Side-chain swaps in a minibinder against a HEPN domain protein

The starting design is an 81-residue minibinder with four helices, modelled against a mostly helical surface of its target, a HEPN domain-containing protein from Cyanobacteriota. All structures and binding outcomes here come from computation, not from measurement.

The target: MTPEQQRLLEKAERSLQAAEELNQKGFAEFAASRGYYAMFYIATAFLEGEGLAYSKHSAVIAAFGERFARPQRVPREFHRYLIDAERTRLRGDYNTDPNITQADADQIIQRTIEILNFAKANIDSLSP

The starting binder: SEREELQRRLNRIVKKFLEFMEKLRKHIRERKAANPPPPGISDDDEDYYAEYYDDGAEEFEQEYEREFDDDELGEILRRLN

This is the structural model for those sequences.
């Protein structure tokens, strides 16, 4: 692991822990957001191992899908998890869309745990 | 008291988060209204969704990361338990 990859995974772990605590306290929308960012940091850590960095969230998500999920270097569902988490984070509209529930946030949290565990076990074997 | 101060800090962080999310979602809605999907493309389509993120969203996301510190948030939450 590069120092930056290690920093990103540690940041993801902190964001995940915050998400869990926020959801327990009933702040589901905030929990979903922190869970999404945890996934985002993990995806960024994988791309860092390829020497790639992006500032736009859409670019990170697309590159993670193309470089890792599509060739099955990670389970393909991880790309969907990231897309679903960002979509959920952005849909909480006071006027038209349903509010984000604790169950929505919990799904994001559980999927983040799955991705984080995979990354901790496998990210070194995927580095060039 | 220390607990009351921690609760006030948490309330401020939650308020800032909700205000940020309102701004971001408003930006996304305005982008969708200005660039409606072509016929036969749903709002859930991955390619269409990515198109709506490219302009301006980066500044909102950078602001979000600057305004929120998971270490501070986690410490507050743990001490309030």
């Amino acid at each position: 692991m590069t120092p930056e990859q290690q920093r990103l995974l540690e940041k993801a772990e902190r964001s995940l822990q915050a998400a869990e605590e926020l959801n327990q306290k009933g702040f589901a929308e905030f929990a979903a957001s922190r869970g999404y960012y945890a996934m985002f940091y993990i995806a960024t850590a994988f791309l860092e191992g390829e020497g790639l960095a992006y500032s736009k969230h859409s670019a990170v998500i697309a590159a993670f899908g193309e470089r890792f999920a599509r060739p099955q270097r990670v389970p393909r569902e991880f790309h969907r998890y990231l897309i679903d988490a960002e979509r959920t984070r952005l849909r909480g509209d006071y006027n038209t869309d349903p509010n984000i529930t604790q169950a929505d946030a919990d799904q994001i949290i559980q999927r983040t745990i799955e991705i984080l565990n995979f990354a901790k076990a496998n990210i070194d074997s995927l580095s060039p | 008291s220390e607990r009351e101060e921690l609760q006030r800090r948490l309330n401020r962080i939650v308020k800032k988060f909700l205000e940020f999310m309102e701004k971001l979602r408003k930006h996304i809605r305005e982008r969708k209204a200005a660039n409606p999907p072509p016929p036969g493309i749903s709002d859930d389509d991955e390619d269409y969704y990515a198109e709506y993120y490219d302009d301006g969203a980066e500044e909102f996301e950078q602001e979000y990361e600057r305004e929120f510190d998971d270490d501070e948030l986690g410490e507050i939450l743990r001490r309030l338990n």

The binder's first helix sets Ile13, Val14 and Phe17 around target Phe30, and its second lies against target Ile83, Glu86, Arg87 and Leu90. From the third helix, Glu61 forms a salt bridge with target Arg89, while the fourth runs along the target from Arg14 to Lys25. Each step makes one or two swaps in the parent sequence, meaning the best design so far.

Step 1 changes glutamate 61 to methionine and, in the loop after the third helix, phenylalanine 68 to leucine. The variant scores about level with the parent sequence, which stays. Met61 rests against target Arg89 but gives up the salt bridge and a hydrogen bond to target Tyr37, while Leu68 touches target Arg34 instead of Phe30. New contacts elsewhere, including a hydrogen bond from binder Glu58 to the backbone of target His57, may offset the losses.

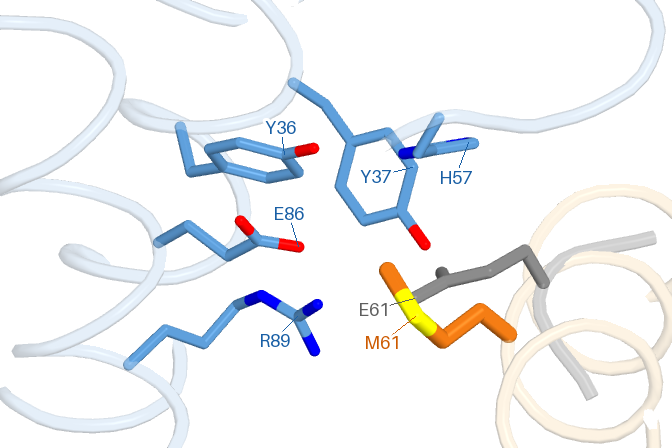
Glutamate 61 (gray) to methionine (orange), with target residues including Tyr37, His57 and Arg89 in blue. Dashes in these pictures mark polar contacts in a single prediction; the text follows the consensus of the predictions, so the two can differ.

Step 2 swaps two loop residues, aspartate 45 to serine and aspartate 54 to tyrosine. The result is a better predicted binder, and both swaps carry forward. Position 45 has no lasting contact with the target in either form. Tyr54 trades a hydrogen bond to target Ser58 for packing against His57 and Leu90, and binder Glu65 gains a salt bridge to target Arg34. Either swap could be responsible.

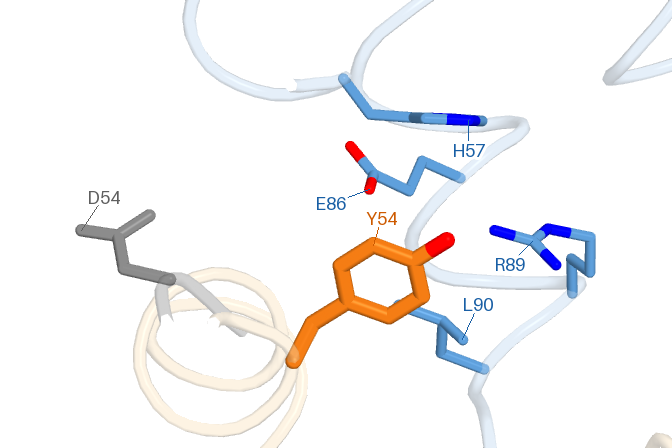
Aspartate 54 to tyrosine near target His57, Glu86, Arg89 and Leu90, with the old binder overlaid on the new pose.

Step 3, methionine 21 to aspartate in the first helix, is expected to hurt and is dropped. The methionine only grazes target Glu29 and Arg89, whereas the aspartate makes a salt bridge with Arg89. However, binder Glu61 loses its hydrogen bond to target His57, and binder Glu65 its bridge to target Arg34. A new charge pair can apparently cost more than it brings.

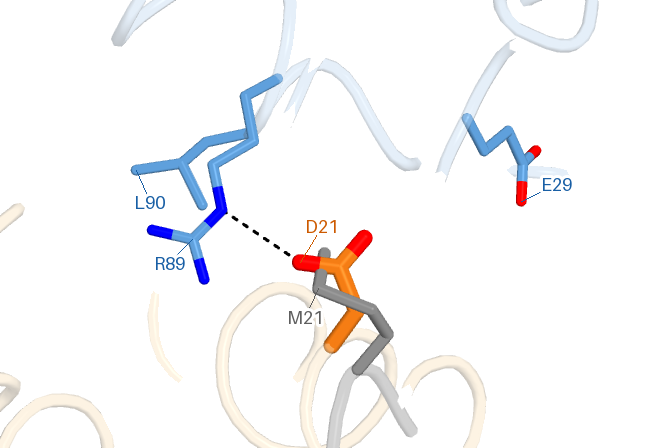
Methionine 21 to aspartate beside target Glu29, Arg89 and Leu90.

Step 4 combines tyrosine 48 to aspartate, in the second helix, with glutamate 61 to leucine. It scores far below the parent sequence. Position 48 makes no regular contact either way. Leu61 loses all that the glutamate had, including hydrogen bonds to target Tyr37 and His57 and the bridge to Arg89, which makes it the likelier cause.

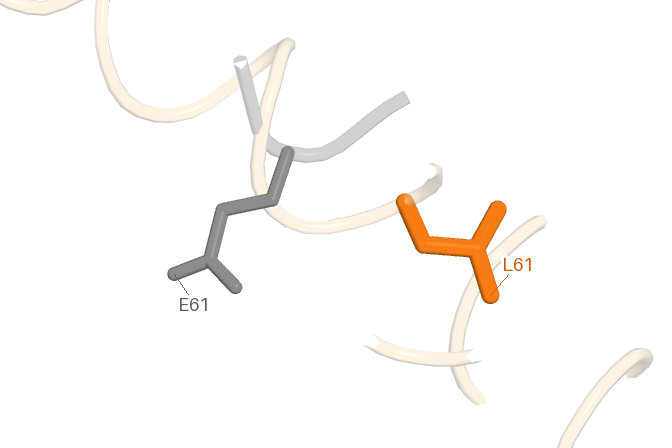
Glutamate 61 to leucine, with the old binder overlaid on the new pose and no target residue near enough to draw.

In step 5, phenylalanine 17 goes to serine and tyrosine 48 to histidine, and the variant is predicted to bind much more weakly. Position 48 again stays off the target. The Phe17 ring spans target Glu29, Phe30 and Ser33, but the small, polar serine reaches only Phe30, probably leaving this patch poorly covered.

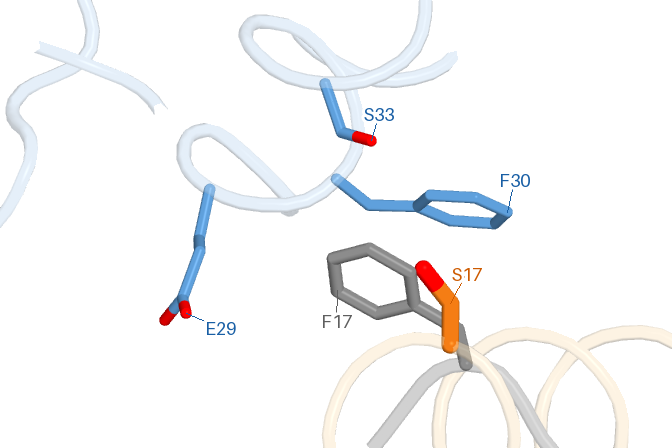
Phenylalanine 17 to serine against target Glu29, Phe30 and Ser33.

Step 6 changes glutamate 61 to isoleucine on its own, giving a far poorer predicted binder. Isoleucine still touches target Tyr37 and His57, but its side chain can neither hydrogen bond to them nor pair with Arg89. Nearby, binder Glu65 loses its links to target Arg34 and Tyr41. Charge is unlikely to be the whole story, since methionine is tolerated in step 1, albeit with a second swap. Perhaps a flexible chain can settle against target Arg89 where a branched one cannot.

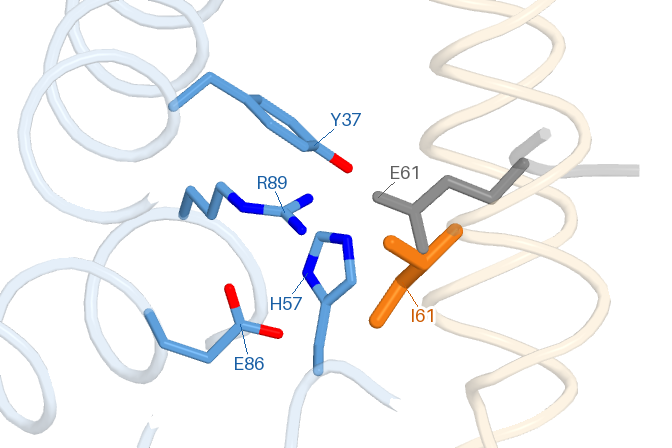
Glutamate 61 to isoleucine among target Tyr37, His57, Glu86 and Arg89.

Step 7 pairs glutamate 51 to leucine, in the second helix, with glutamate 61 to aspartate. Predicted binding is about the same, and neither is kept. Position 51 loses only a glancing contact with target Ser58. Asp61 no longer reaches target His57 but holds the hydrogen bond to Tyr37 and the bridge to Arg89, suggesting that a shorter acid can do most of the job.

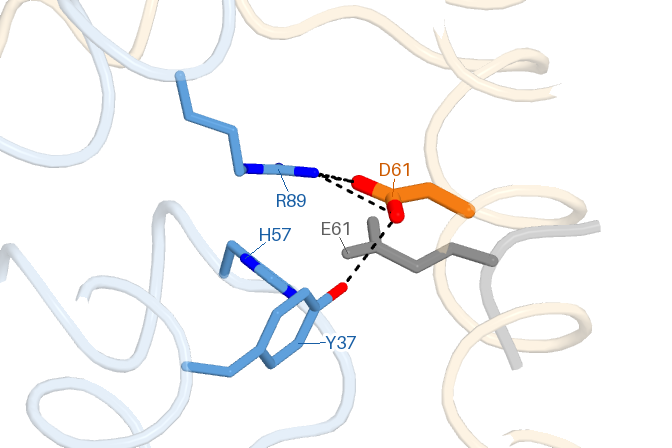
Glutamate 61 to aspartate with target Tyr37, His57 and Arg89.

Step 8 takes phenylalanine 17 to leucine and tyrosine 54 to serine. Together they are expected to hurt badly. Leu17, like serine before it, touches only target Phe30, and binder Ile13 slips off that ring. Ser54 gives up the packing against target His57 and Leu90. The blame cannot be divided, but being hydrophobic may not be enough at position 17.

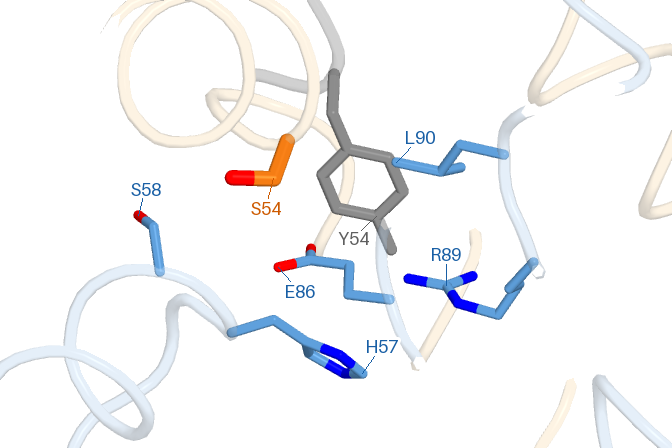
Tyrosine 54 to serine near target His57, Ser58, Glu86 and Leu90.

Step 9 takes isoleucine 28 to lysine, in the first helix, and phenylalanine 68 to histidine. This variant is predicted to bind more tightly and becomes the parent sequence. Where isoleucine leans on target Leu90, lysine hydrogen bonds to its backbone. His68 keeps a ring against target Phe30 and Arg34 and adds a hydrogen bond to the arginine. Both swaps put a polar group within reach of a partner, so either may contribute.

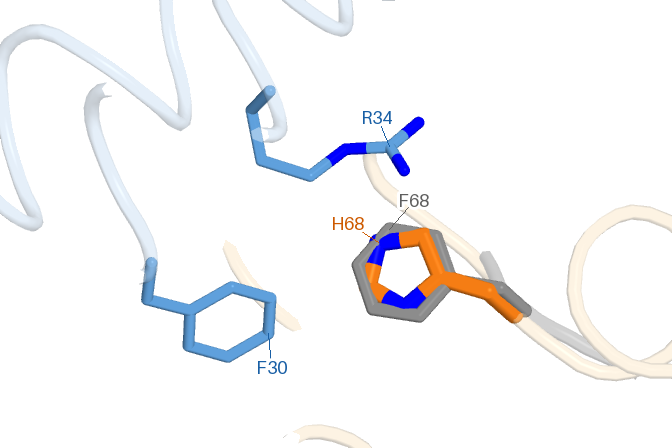
Phenylalanine 68 to histidine beside target Phe30 and Arg34.

Step 10, arginine 29 to glutamine with leucine 77 to serine, scores far below the parent sequence. Before the swaps, Arg29 in the first helix touches target Tyr94, and Leu77 in the fourth sits against target Glu21, Leu22 and Lys25. The variant cannot be placed reliably on the target, so lost packing is only a plausible explanation.

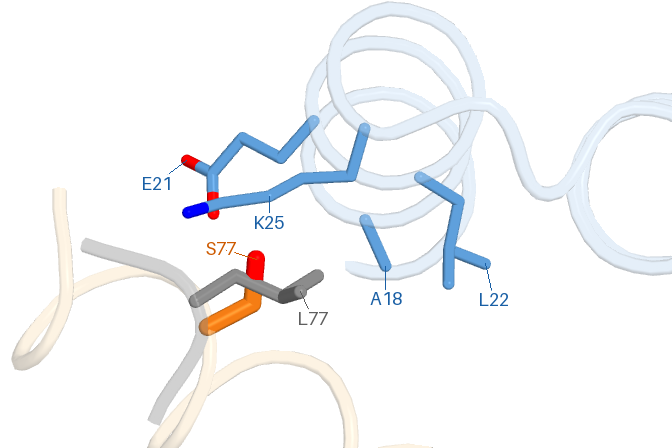
Leucine 77 to serine, overlaid on the earlier pose near target Ala18, Glu21, Leu22 and Lys25.

Step 11 changes tyrosine 53 to glycine in a loop and leucine 80 to glutamine in the fourth helix. It is predicted to bind much worse, and no dependable complex emerges. The old contacts do not explain this, as Tyr53 has no consistent partner in the parent sequence and Leu80 just brushes target Lys25. The swaps might instead unsettle the binder's own fold.

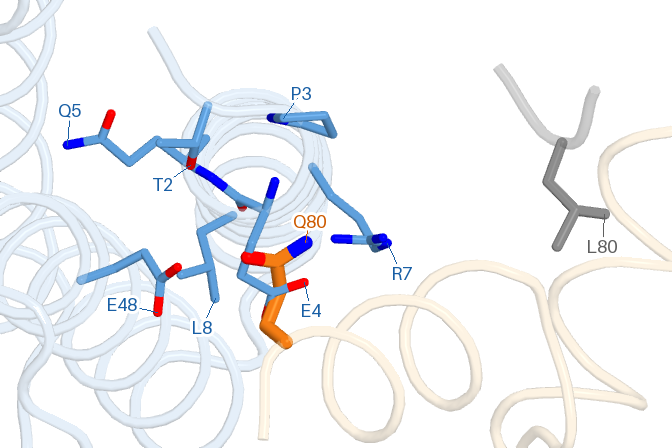
Leucine 80 to glutamine, overlaid on the earlier pose, with target residues including Glu4, Gln5, Arg7 and Leu8.

With lysine 28 to phenylalanine and glutamate 61 to serine, step 12 yields a much poorer predicted binder. Phe28 replaces the hydrogen bond to the backbone of target Leu90 with simple packing. Ser61 hydrogen bonds to target Arg89 but carries no charge and misses Tyr37 and His57. Further away, binder Glu46 loses a salt bridge to target Arg80, so the damage may be spread widely.

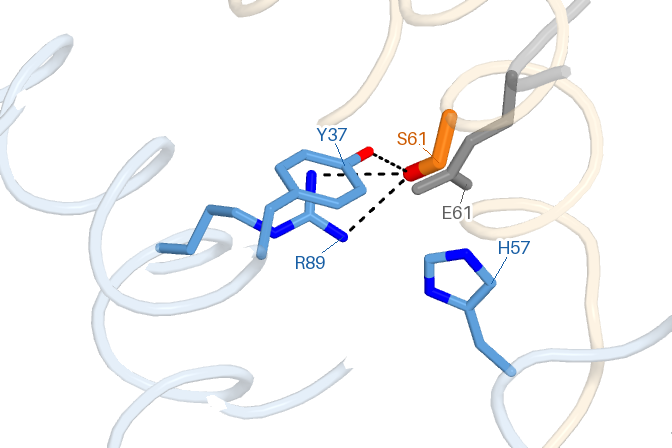
Glutamate 61 to serine with target Tyr37, His57 and Arg89.

Step 13 swaps phenylalanine 17 to glutamine and histidine 68 to glutamate, and is predicted to bind far more weakly. Its position on the target is too uncertain to read new contacts from. Both original rings lie against target Phe30, so removing them together probably strips that residue of much of its cover.

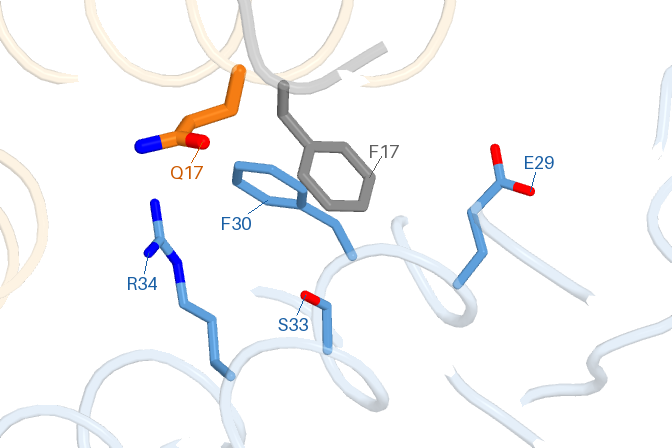
Phenylalanine 17 to glutamine with target Glu29, Phe30, Ser33 and Arg34.

Step 14 changes valine 14 to arginine and leucine 80 to aspartate. The pair is expected to hurt severely and leaves no trustworthy bound model. Binder Val14 fits against target Phe27 and Phe30, where a long, charged chain may be hard to house. Binder Leu80 is also replaced in step 11, though, so its loss could matter too.

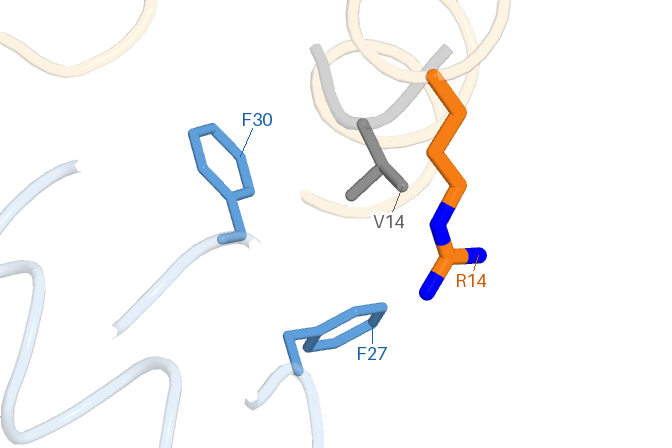
Valine 14 to arginine, overlaid on the earlier pose beside target Phe27 and Phe30.

Step 15, aspartate 43 to glutamate in a loop, leaves predicted binding essentially unchanged and is not adopted. The aspartate has no stable contact in this parent sequence, and the longer acid merely skims target Arg87.

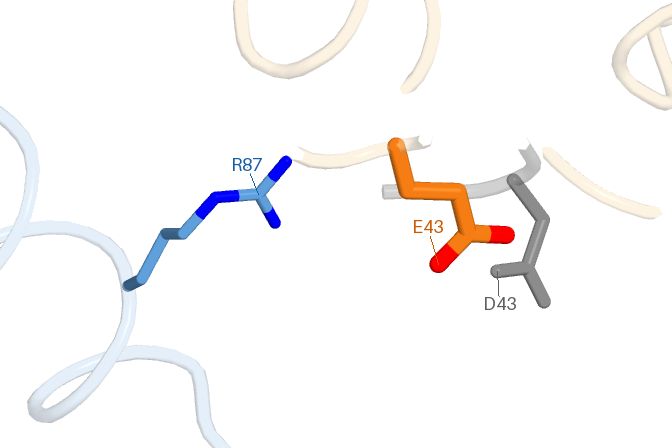
Aspartate 43 to glutamate near target Arg87.

Step 16 changes arginine 12 to glutamate in the first helix. It scores on a par with the parent sequence, which stands. Neither side chain engages the target, which is presumably why reversing the charge matters so little.

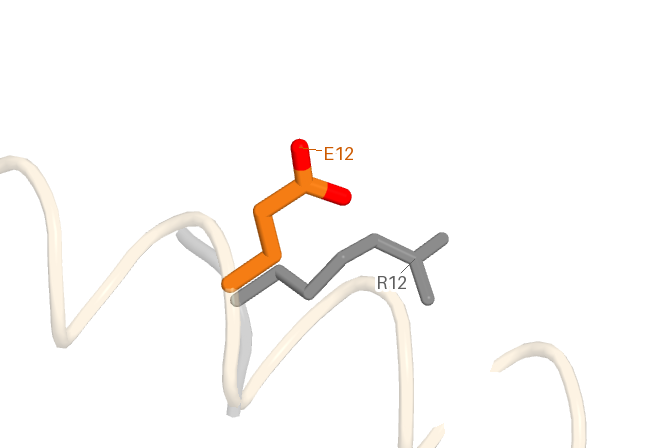
Arginine 12 to glutamate, with no target residue near enough to draw.

Step 17 swaps leucine 77 to methionine and is predicted to bind about equally well, so leucine stays. Both touch target Glu21, Leu22 and Lys25. The site seems to accept either hydrophobic chain, with the carbon stems of the two charged residues likely forming part of the surface.

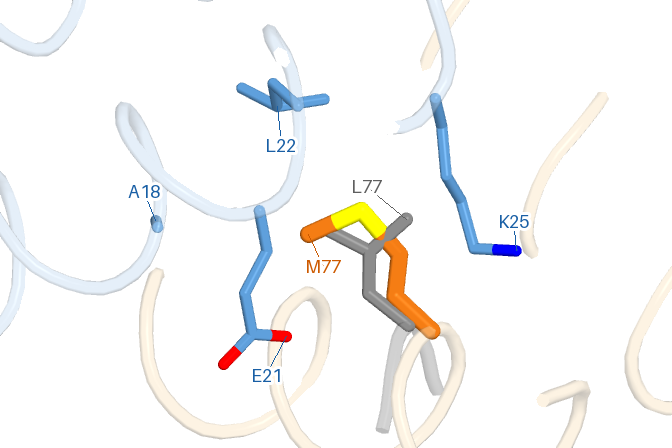
Leucine 77 to methionine against target Ala18, Glu21, Leu22 and Lys25.

Step 18 returns tyrosine 54 to aspartate. It scores above the parent sequence and is kept. The tyrosine hydrogen bonds to target Glu86 and Arg89 and lies against Glu86 and Leu90, whereas the aspartate forms a salt bridge with target Lys56. Binder Lys28 gives up its backbone hydrogen bond to pair with target Glu86 and pack against Leu90. The lysine, absent in step 2, may now serve that patch better than the ring does, or the earlier gain may have come from Ser45.

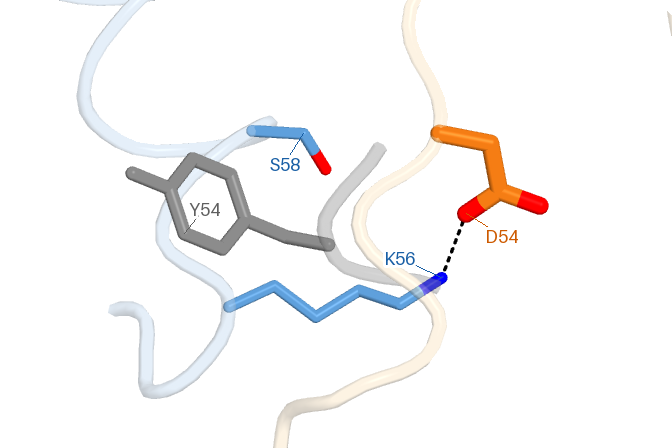
Tyrosine 54 to aspartate near target Lys56 and Ser58, with the old binder overlaid on the new pose.

This is the best design overall, a far better predicted binder than the start, with a confidently modelled interface. Its net swaps are isoleucine 28 to lysine, aspartate 45 to serine and phenylalanine 68 to histidine.

Its sequence: SEREELQRRLNRIVKKFLEFMEKLRKHKRERKAANPPPPGISDDSEDYYAEYYDDGAEEFEQEYEREHDDDELGEILRRLN

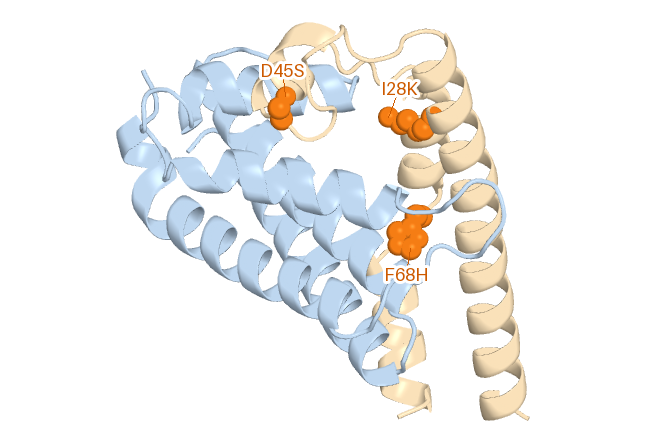
The final complex, with the target pale blue, the binder pale orange and the side chains that differ from the start as orange spheres.

For this target, the predictions favor hydrophobic cover around its Phe27 and Phe30, supplied by binder Ile13, Val14 and a full aromatic ring at 17, along with leucine or methionine at 77 against target Leu22. Binder position 61 is best served by an acid that reaches target Tyr37 and Arg89, though methionine is tolerated in one pairing. Around these, the favored combination is Lys28 by target Glu86 and Leu90, Asp54 by target Lys56, and His68 on target Phe30 and Arg34, with Ser45 carried along.

The clearest thing to avoid is isoleucine at binder position 61. Paired swaps also argue, less directly, against leucine or serine there, against removing the ring at 17, and against polar replacements for Val14, Leu77 or Leu80. Aspartate at 21 is expected to hurt despite its salt bridge, so any added charge should be weighed against the contacts it may displace.